# Nanobody substitutions against the transcription antitermination protein NusB

The target is NusB from an unclassified alphaproteobacterium: MAGTMTQKKKMTGSKISRKSAARLAAVQAVYQMRANGQKAADVIGEYKIHRLGKPVDGYDMVSPDDDLFAGIVSGVEERSDALKEVIDASLSARNDAKTSHRLETLEQLLGSILLCGSFELLAHKEIDAPIVIADYLEVTHSFYEGGEPKLINGVLDRVKTSFRGS

The starting binder is this nanobody, numbered sequentially along the chain: QVQLQESGGGLVQAGGSLRLSCAASGRISVVLEMGWYRQAPGKERELVATIDILGDTNYADSVRGRFTIARDNAKNTVYLQMNSLNPEDTAVYYCNARALGPGETAASDYWGQGTQVTVSS

Here is the predicted structure of the unmutated complex.
């Protein structure tokens, strides 16, 4: 087991659902995979074992939706090249000619949030896009105090518009 | 603009096979979905198969199990393997791509010129 995932801020805010907890956990898992090269199957298994009998990272005993968690983590691993293309296209549309951002040049945690959010917008069409985006904005707010939520919102909104047609 | 070039159509006997291909080129940032539609004389254009950038596919009921769609994202190319062809498959087959150009905020649909597939009895 290589490296340790570090959450810099305690998750704060309103009561969180099982699906919101799963999304937070998926972002953390994808961050770990990107930081140390672990495979999705190993990270998923490790996460499930570690969480038995414990509260989820400061939430009131809310267990993540395990199927959603595993689906996001494995889906991001399996489709990472396609997700990178979609994210890069959406980042480019936001930037002027002076700056150019790509997934691999973003801070690792921001990239992980975009990967998970974009995966769900593309793969989980049955889930209302505003619900998905709002949850990933909440995740972003738990780690960042600056303009990062605005970036996440802009990119995910463009992924939604480009892929779902609205 | 995005241009789509189909190839692989032709005449084939019933029970035979054909492989169609279609390459997207031009000002492309990402191709989100590609697919095949067909139109027989006197009929409306109908969906045959689609495949999105994630590899998820959708097939018309009339072709499920006989046709296979596949995609090469690096080449922005889609393929349609058509097996067990019957005369009802005779049509002009059109390639479709939904693509986002550089700097664009919304994707557009693009269409090829079509390729004739004729299945003789």
């Amino acid at each position: 087991m290589a490296g340790t995932m570090t959450q810099k801020k305690k998750m704060t805010g309103s009561k969180i659902s099982r699906k919101s907890a799963a999304r937070l956990a998926a972002v953390q898992a994808v961050y770990q995979m990107r930081a140390n090269g672990q495979k999705a199957a190993d990270v998923i298994g490790e996460y499930k074992i570690h969480r038995l009998g414990k509260p989820v990272d400061g939430y009131d005993m809310v267990s993540p939706d395990d199927d959603l968690f595993a689906g996001i983590v494995s889906g991001v691993e399996e489709r990472s090249d396609a997700l990178k293309e979609v994210i890069d296209a959406s980042l480019s549309a936001r930037n002027d000619a002076k700056t150019s951002h790509r997934l691999e040049t973003l801070e690792q945690l921001l990239g992980s949030i975009l990967l998970c959010g974009s995966f769900e917008l593309l793969a989980h069409k049955e889930i209302d896009a505003p619900i998905v985006i709002a949850d990933y904005l909440e995740v972003t707010h738990s780690f960042y105090e600056g303009g990062e939520p605005k970036l996440i919102n802009g990119v995910l909104d463009r992924v939604k518009t480009s892929f779902r047609g609205s | 603009q995005v241009q789509l070039q189909e190839s692989g159509g032709g005449l084939v006997q019933a029970g035979g096979s054909l492989r169609l291909s279609c390459a997207a080129s031009g000002r492309i940032s990402v191709v989100l979905e590609m697919g095949w539609y067909r139109q027989a004389p006197g009929k409306e254009r109908e969906l045959v198969a689609t495949i999105d950038i994630l590899g998820d596919t959708n097939y018309a009921d009339s072709v499920r199990g006989r046709f296979t769609i596949a995609r090469d994202n690096a080449k922005n190319t889609v393929y349609l393997q058509m097996n067990s062809l019957n005369p009802e498959d005779t049509a002009v087959y059109y390639c479709n791509a939904r693509a986002l150009g550089p700097g664009e905020t919304a994707a557009s649909d693009y269409w090829g010129q079509g390729t004739q597939v004729t299945v003789s009895s």

All structures and changes in binding described here are computed predictions, not measurements.

1. The candidate with Arg98Leu ranks worse than the starting design. In the binder's CDR3, Arg98 donates a hydrogen bond to the backbone of target Phe163, whereas leucine only grazes target Ser162. Leucine is shorter and has no side-chain donor, so the lost hydrogen bond is the likely cost. The starting design remains the current lead.

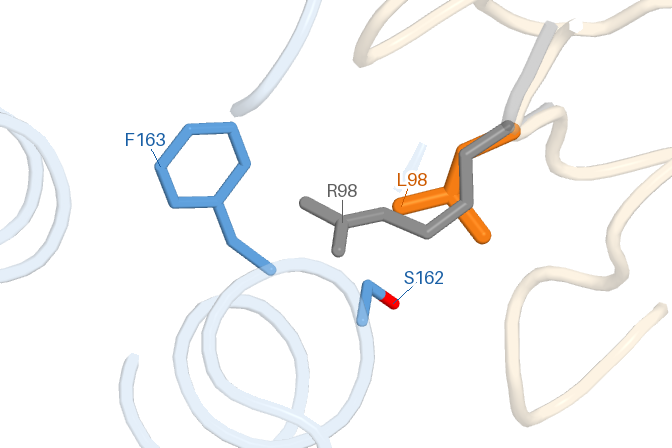
Arg98Leu beside target Ser162 and Phe163, with the old side chain in gray, the new one in orange and target residues in blue. In every panel, a dashed line is a polar contact in that particular model; some don't hold up in repeat predictions, and the text doesn't count them.

2. Thr105Ser leaves the ranking essentially unchanged. This CDR3 threonine only brushes target Arg158, Thr161 and Ser162, and serine stays in similarly faint contact with Arg158 and Ser162. The methyl group that distinguishes the two side chains seems to contribute little, and the substitution is not kept.

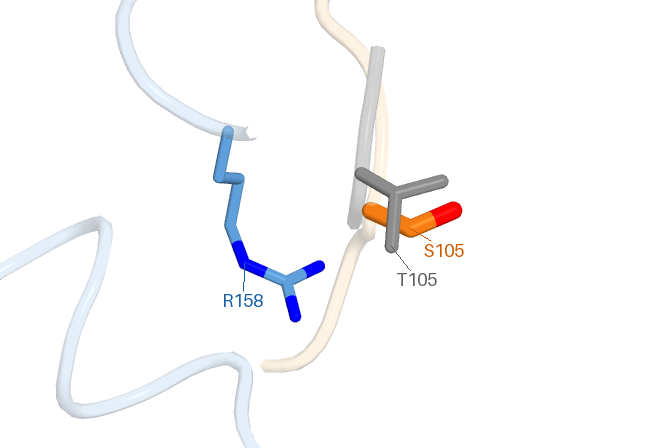
Thr105Ser with target Arg158.

3. Ala107Glu gives a far poorer predicted binder. The CDR3 alanine makes only glancing contact with target Ser162, yet with glutamate the complex has no reliable pose. So light a contact does not explain a loss this large, although a carboxylate may be hard to accommodate near the backbone carbonyls at the end of the target's helix. Alanine stays.

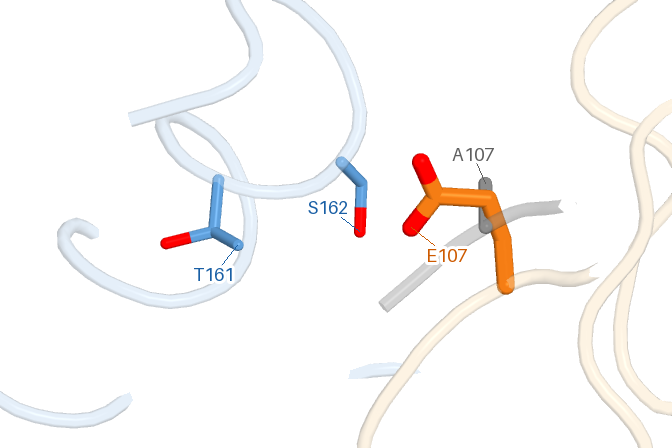
Ala107Glu near target Thr161 and Ser162.

4. Leu54Asp underperforms badly in silico. From CDR2, Leu54 packs against target Arg79, Leu122 and Ala123, and the aspartate version cannot be docked with confidence. A nearby arginine might seem to invite an acid, but its long aliphatic stem, together with the leucine and alanine, offers a largely nonpolar surface. Aspartate probably gives up that packing and is costly to strip of water, so leucine is retained.

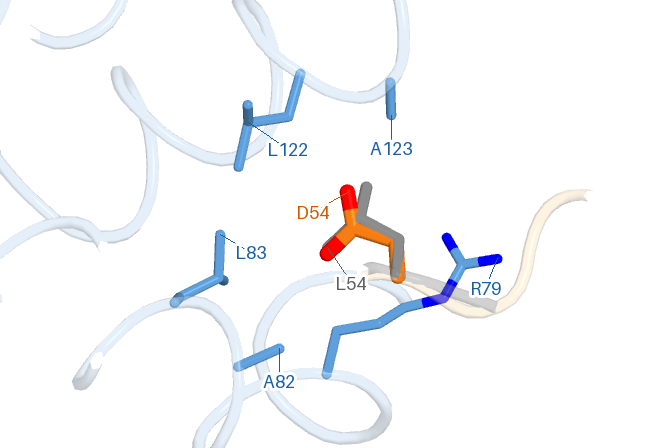
Leu54Asp laid onto the earlier design's pose, among target Arg79, Ala82, Leu83, Leu122 and Ala123.

5. With Asp52Gly, the candidate is far inferior by the score. Asp52, in CDR2, lies against the ring of target Phe163, and no dependable binding mode emerges once its side chain is gone. Glycine removes that contact surface and also makes the backbone more flexible, and either effect could be responsible. The current lead stands.

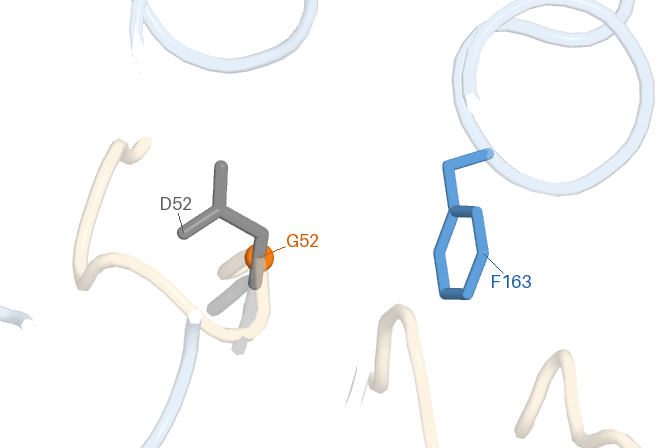
Asp52Gly next to target Phe163.

6. Asp52Glu ranks about level with the current lead. The longer acid still packs against target Phe163 and now reaches Lys125, in a target loop, to form a salt bridge. That the extra ion pair brings no clear gain suggests that it only offsets the cost of desolvating and ordering flexible charged side chains. The substitution is not adopted.

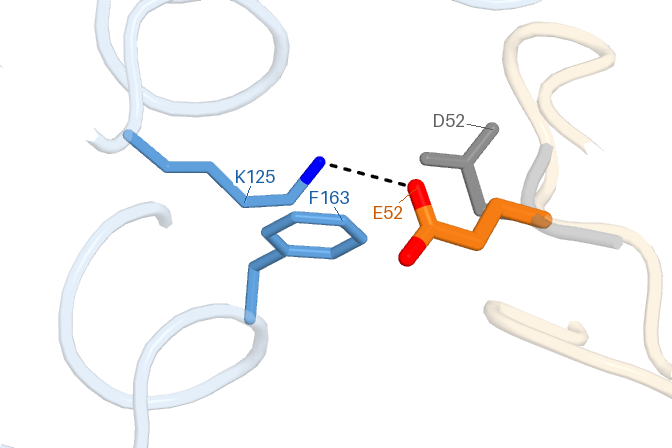
Asp52Glu with target Lys125 and Phe163.

7. The combination Leu32Tyr + Glu104Met + Ala107Tyr is a poorer predicted binder. In CDR1, Tyr32 keeps the leucine's contacts with target Ser162 and Phe163 and adds Val86. In CDR3, Tyr107 packs against target Ser162 and Gly165, where alanine hardly made contact, while Met104 skims target Ala93 much as glutamate did. The broader contact does not account for the decline, and no single substitution can be blamed. All three are dropped.

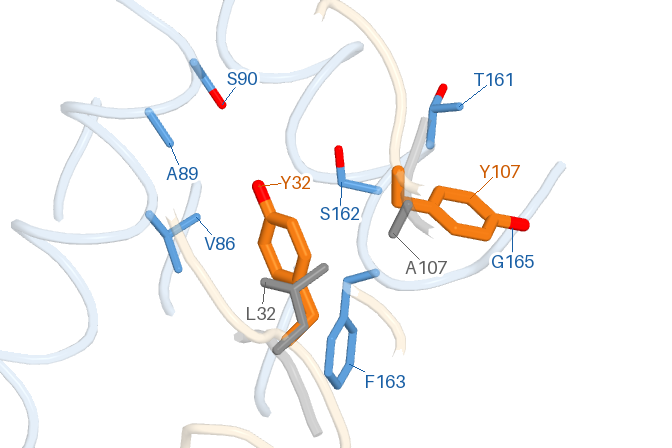
Leu32Tyr and Ala107Tyr with target Val86, Ala89, Ser90, Thr161, Ser162, Phe163 and Gly165.

8. Val30Ile + Leu32Ile + Leu54Tyr ranks far worse. All three original residues pack on the target: Val30 against Ala89, Leu32 against Ser162 and Phe163, and Leu54 against Arg79, Leu122 and Ala123. The candidate has no credible pose, although the replacements remain largely hydrophobic. Added bulk or altered branching may spoil the fit, but the effects cannot be separated, and none of these changes goes forward.

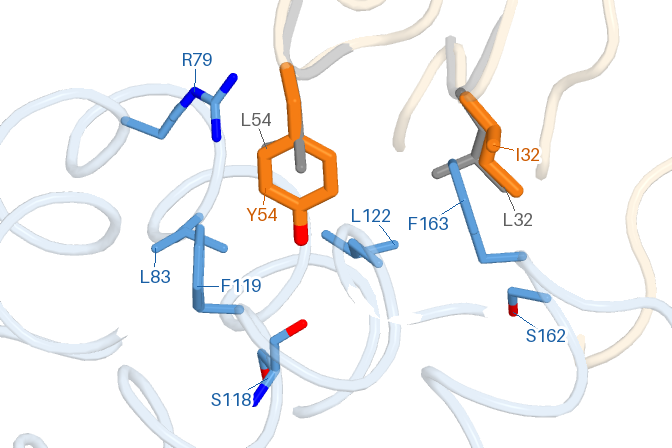
Leu54Tyr and Leu32Ile laid onto the earlier design's pose, with target Arg79, Leu83, Ser118, Phe119, Leu122, Ser162 and Phe163.

9. Val30Gly is markedly inferior by the score. The CDR1 valine rests on Ala89 in a target helix, and with glycine the placement of the nanobody becomes uncertain. A β-branched side chain both supplies nonpolar surface and restricts its own backbone, so the substitution may remove a contact and loosen the loop at once. Valine is kept.

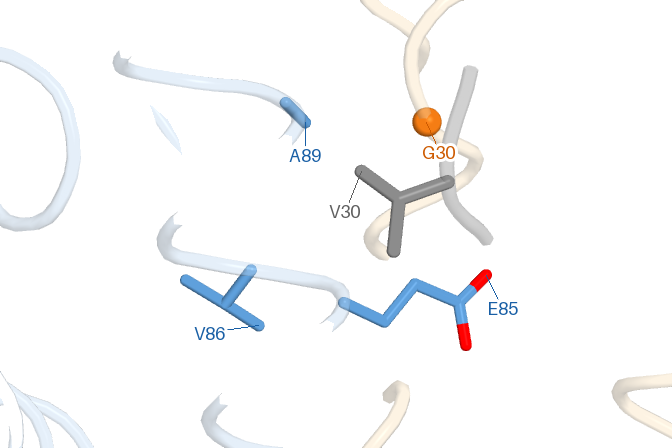
Val30Gly facing target Glu85, Val86 and Ala89.

10. Leu32Phe outperforms the current lead in silico. Phenylalanine preserves the packing on target Ser162 and Phe163 and extends it to Val86 and Leu122. Elsewhere, binder Asp56 gains a salt bridge to target Lys125, binder Leu100 settles against target Ala89, and binder Ala107 forms a backbone hydrogen bond to target Ser162, while binder Ile53 loses its packing on target Ala82. The ring plausibly fills the hydrophobic space between the target's helices better than leucine does. Tyrosine also reached Val86 in candidate 7, but its hydroxyl or the accompanying substitutions may have masked any benefit. This candidate becomes the current lead.

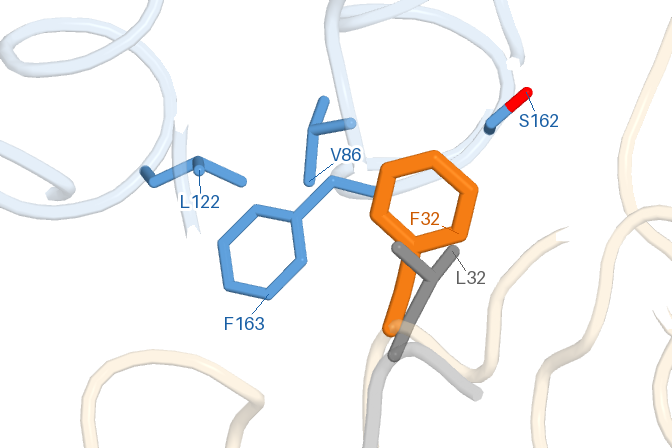
Leu32Phe among target Val86, Leu122, Ser162 and Phe163.

11. Thr57Ala + Thr105Arg + Ala107Gly is a better predicted binder. Position 57, in CDR2, has no persistent contact with the target before or after. Arg105 keeps the backbone hydrogen bond to target Arg158 that threonine makes in the Phe32 design. Gly107 likewise keeps the backbone hydrogen bond to target Ser162, although the alanine's packing there is lost. These contacts offer no evident reason for the gain, and the three substitutions enter the current lead as a set.

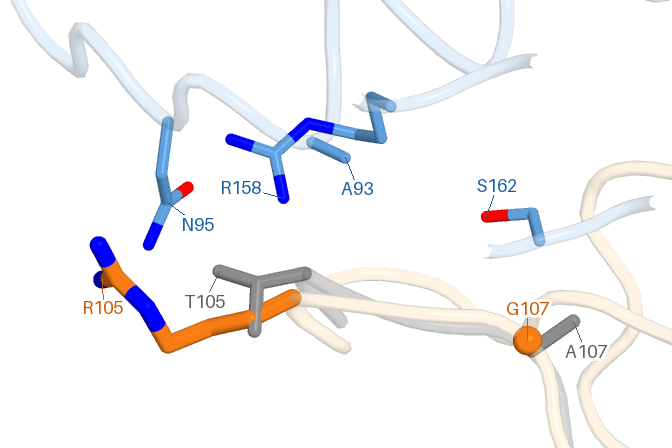
Thr105Arg and Ala107Gly with target Ala93, Asn95, Arg158 and Ser162.

12. The reversion Gly107Ala makes no real difference to the ranking. Alanine regains its packing against target Ser162, and the backbone hydrogen bond is present with either residue. The methyl group therefore seems dispensable, which suggests that the previous gain owes more to Thr57Ala, Thr105Arg or both. The current lead keeps glycine.

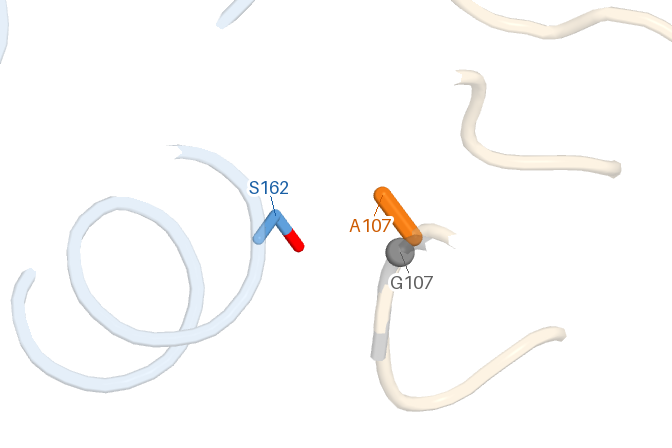
Gly107Ala beside target Ser162.

13. Ala106Ser is about equal to the current lead by the score. Both residues sit in CDR3 at the fringe of the interface, just within reach of target Thr161 and Ser162. The added hydroxyl finds no hydrogen-bonding partner on the target, consistent with a peripheral position that accepts either small side chain. It is not carried forward.

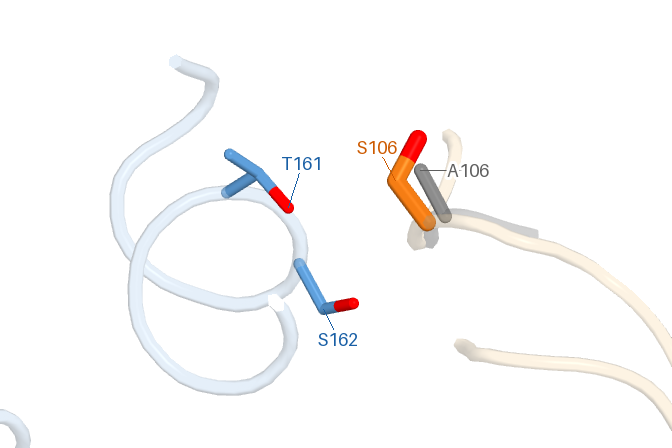
Ala106Ser near target Thr161 and Ser162.

14. Asp56Leu + Arg98His + Glu104Pro underperforms by a wide margin in silico. In the current lead, Arg98 hydrogen bonds to the backbone of target Thr161 and Ser162 and packs on Ser162. Binder Asp56 now only brushes target Lys125, and binder Glu104 is just as loosely associated with target Ala93 and Arg158. The candidate yields no trustworthy pose. Histidine lacks arginine's reach, making it a reasonable suspect given candidate 1, but the lost CDR2 charge or a proline constraining CDR3 could also matter. The set is discarded.

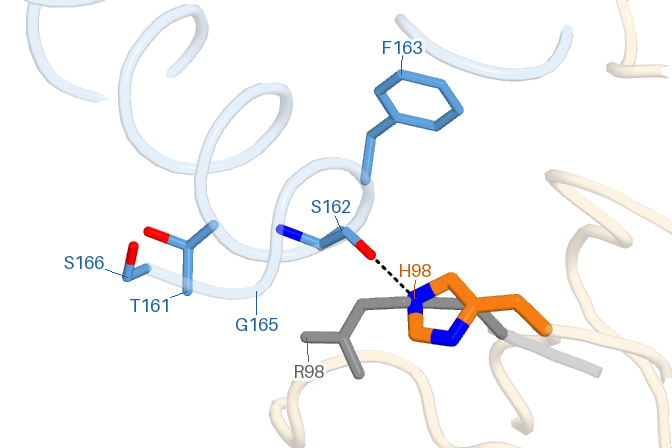
Arg98His with target Thr161, Ser162, Phe163, Gly165 and Ser166.

15. Leu100Phe ranks far worse. The CDR3 leucine packs against target Ala89, and phenylalanine keeps that contact while extending to target Ser90. Nothing in these contacts explains such a drop. One possibility is that the rigid ring sits awkwardly against the helix or strains the binder's loop. Leucine remains in the current lead.

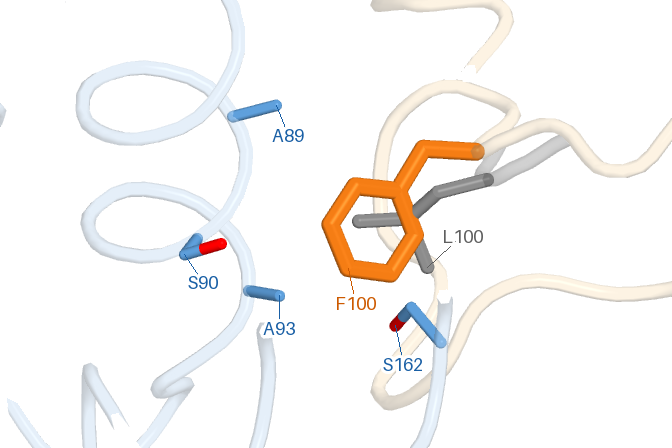
Leu100Phe with target Ala89, Ser90, Ala93 and Ser162.

16. Asp52Thr is superior by the score. In the current lead, Asp52 both packs on target Phe163 and forms a salt bridge with target Lys125. Threonine retains the packing and gives up the ion pair, but binder Glu33 now pairs with Lys125, and binder Leu54 adds contact with target Leu83. A compact, neutral side chain with a methyl group probably suits the aromatic ring better than a carboxylate does. This fits the earlier results, in which glycine did poorly and a longer acid gained nothing. The candidate becomes the current lead.

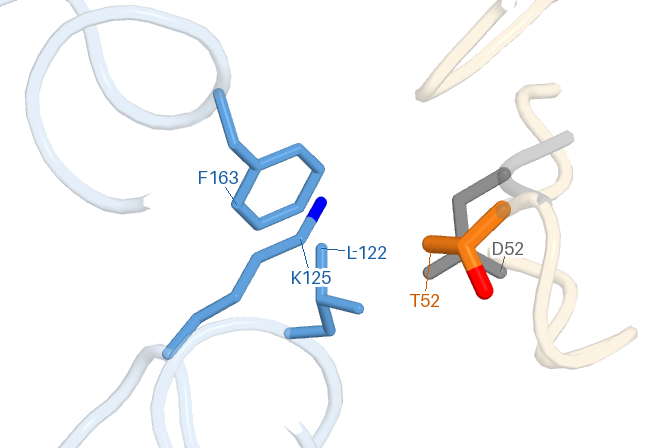
Asp52Thr with target Leu122, Lys125 and Phe163.

17. Thr52Ser + Arg98Gly + Gly107Ala is a much poorer predicted binder. Serine lacks the methyl group of Thr52, which packs on target Phe163. Glycine removes the Arg98 side chain, which here hydrogen bonds to the backbone of target Thr161, Ser162 and Phe163 and packs against the latter two. No pose is well defined, so the backbone bond from binder position 107 to target Ser162 cannot be assessed either. Gly107Ala alone was neutral in an earlier design, pointing toward positions 98 and 52 without distinguishing between them. The current lead is retained.

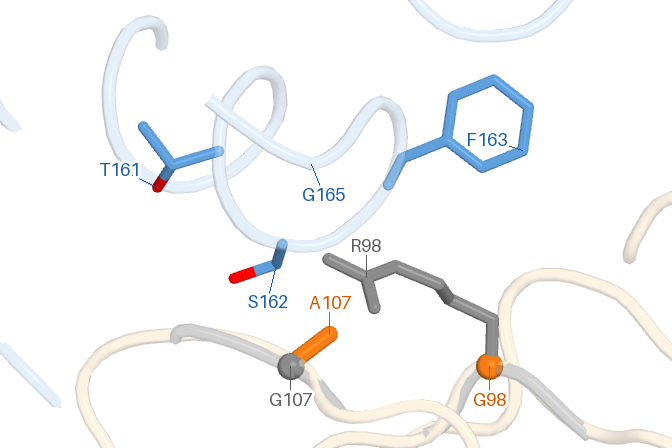
Arg98Gly and Gly107Ala laid onto the earlier design's pose, with target Thr161, Ser162, Phe163 and Gly165.

18. Arg105His performs about as well in silico as the current lead. Histidine makes the same backbone hydrogen bond to target Arg158 as arginine. An interaction through the main chain can survive a change of side chain, which may be why this position is tolerant. Arginine is kept.

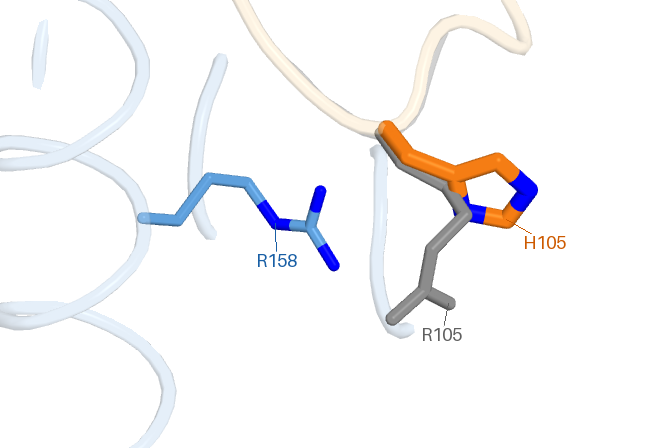
Arg105His beside target Arg158.

The best design overall is candidate 16, which carries Leu32Phe + Asp52Thr + Thr57Ala + Thr105Arg + Ala107Gly. It ranks far better than the starting nanobody, and its interface is predicted with confidence.

Its sequence is: QVQLQESGGGLVQAGGSLRLSCAASGRISVVFEMGWYRQAPGKERELVATITILGDANYADSVRGRFTIARDNAKNTVYLQMNSLNPEDTAVYYCNARALGPGERAGSDYWGQGTQVTVSS

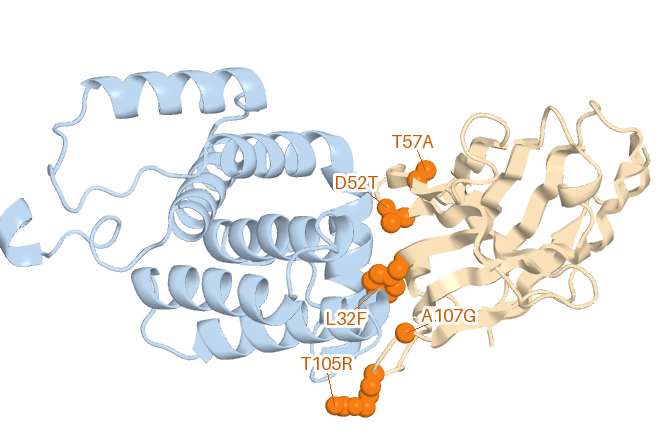
The whole final complex, with the target in pale blue, the binder in pale orange and the side chains that differ from the start as orange spheres.

For this target, the predictions favor closely fitted nonpolar side chains from CDR1 and CDR2 against a mostly helical surface. Binder position 32 does best with phenylalanine, covering target Val86, Ser162 and Phe163, and position 52 with a compact, neutral threonine against Phe163. Binder Leu54 lies among target Arg79, Leu83, Phe119, Leu122 and Ala123, and also makes a backbone hydrogen bond to Arg79. Along the target helix running from Ala82 to Ala89, the favored design places the medium-sized aliphatic residues Val30, Ile53 and Leu100, although Ile53 is never varied.

On the polar side, the predictions favor arginine at binder position 98, a long donor able to reach the backbone of target Thr161, Ser162 and Phe163. Binder Glu33 and Asp56 pair with target Lys125 and Arg79, respectively, though neither is tested alone. Binder positions 105 and 107 make backbone hydrogen bonds to target Arg158 and Ser162. Position 105 tolerates varied side chains, while glycine or alanine suits 107.

The predictions argue against glycine at binder positions 30 and 52, aspartate at 54, glutamate at 107, phenylalanine at 100 and replacing Arg98. Extra contact or a new salt bridge is not enough by itself: the favored changes with a clear structural reading fit the hydrophobic patch around target Phe163 while preserving the hydrogen bonds beside it.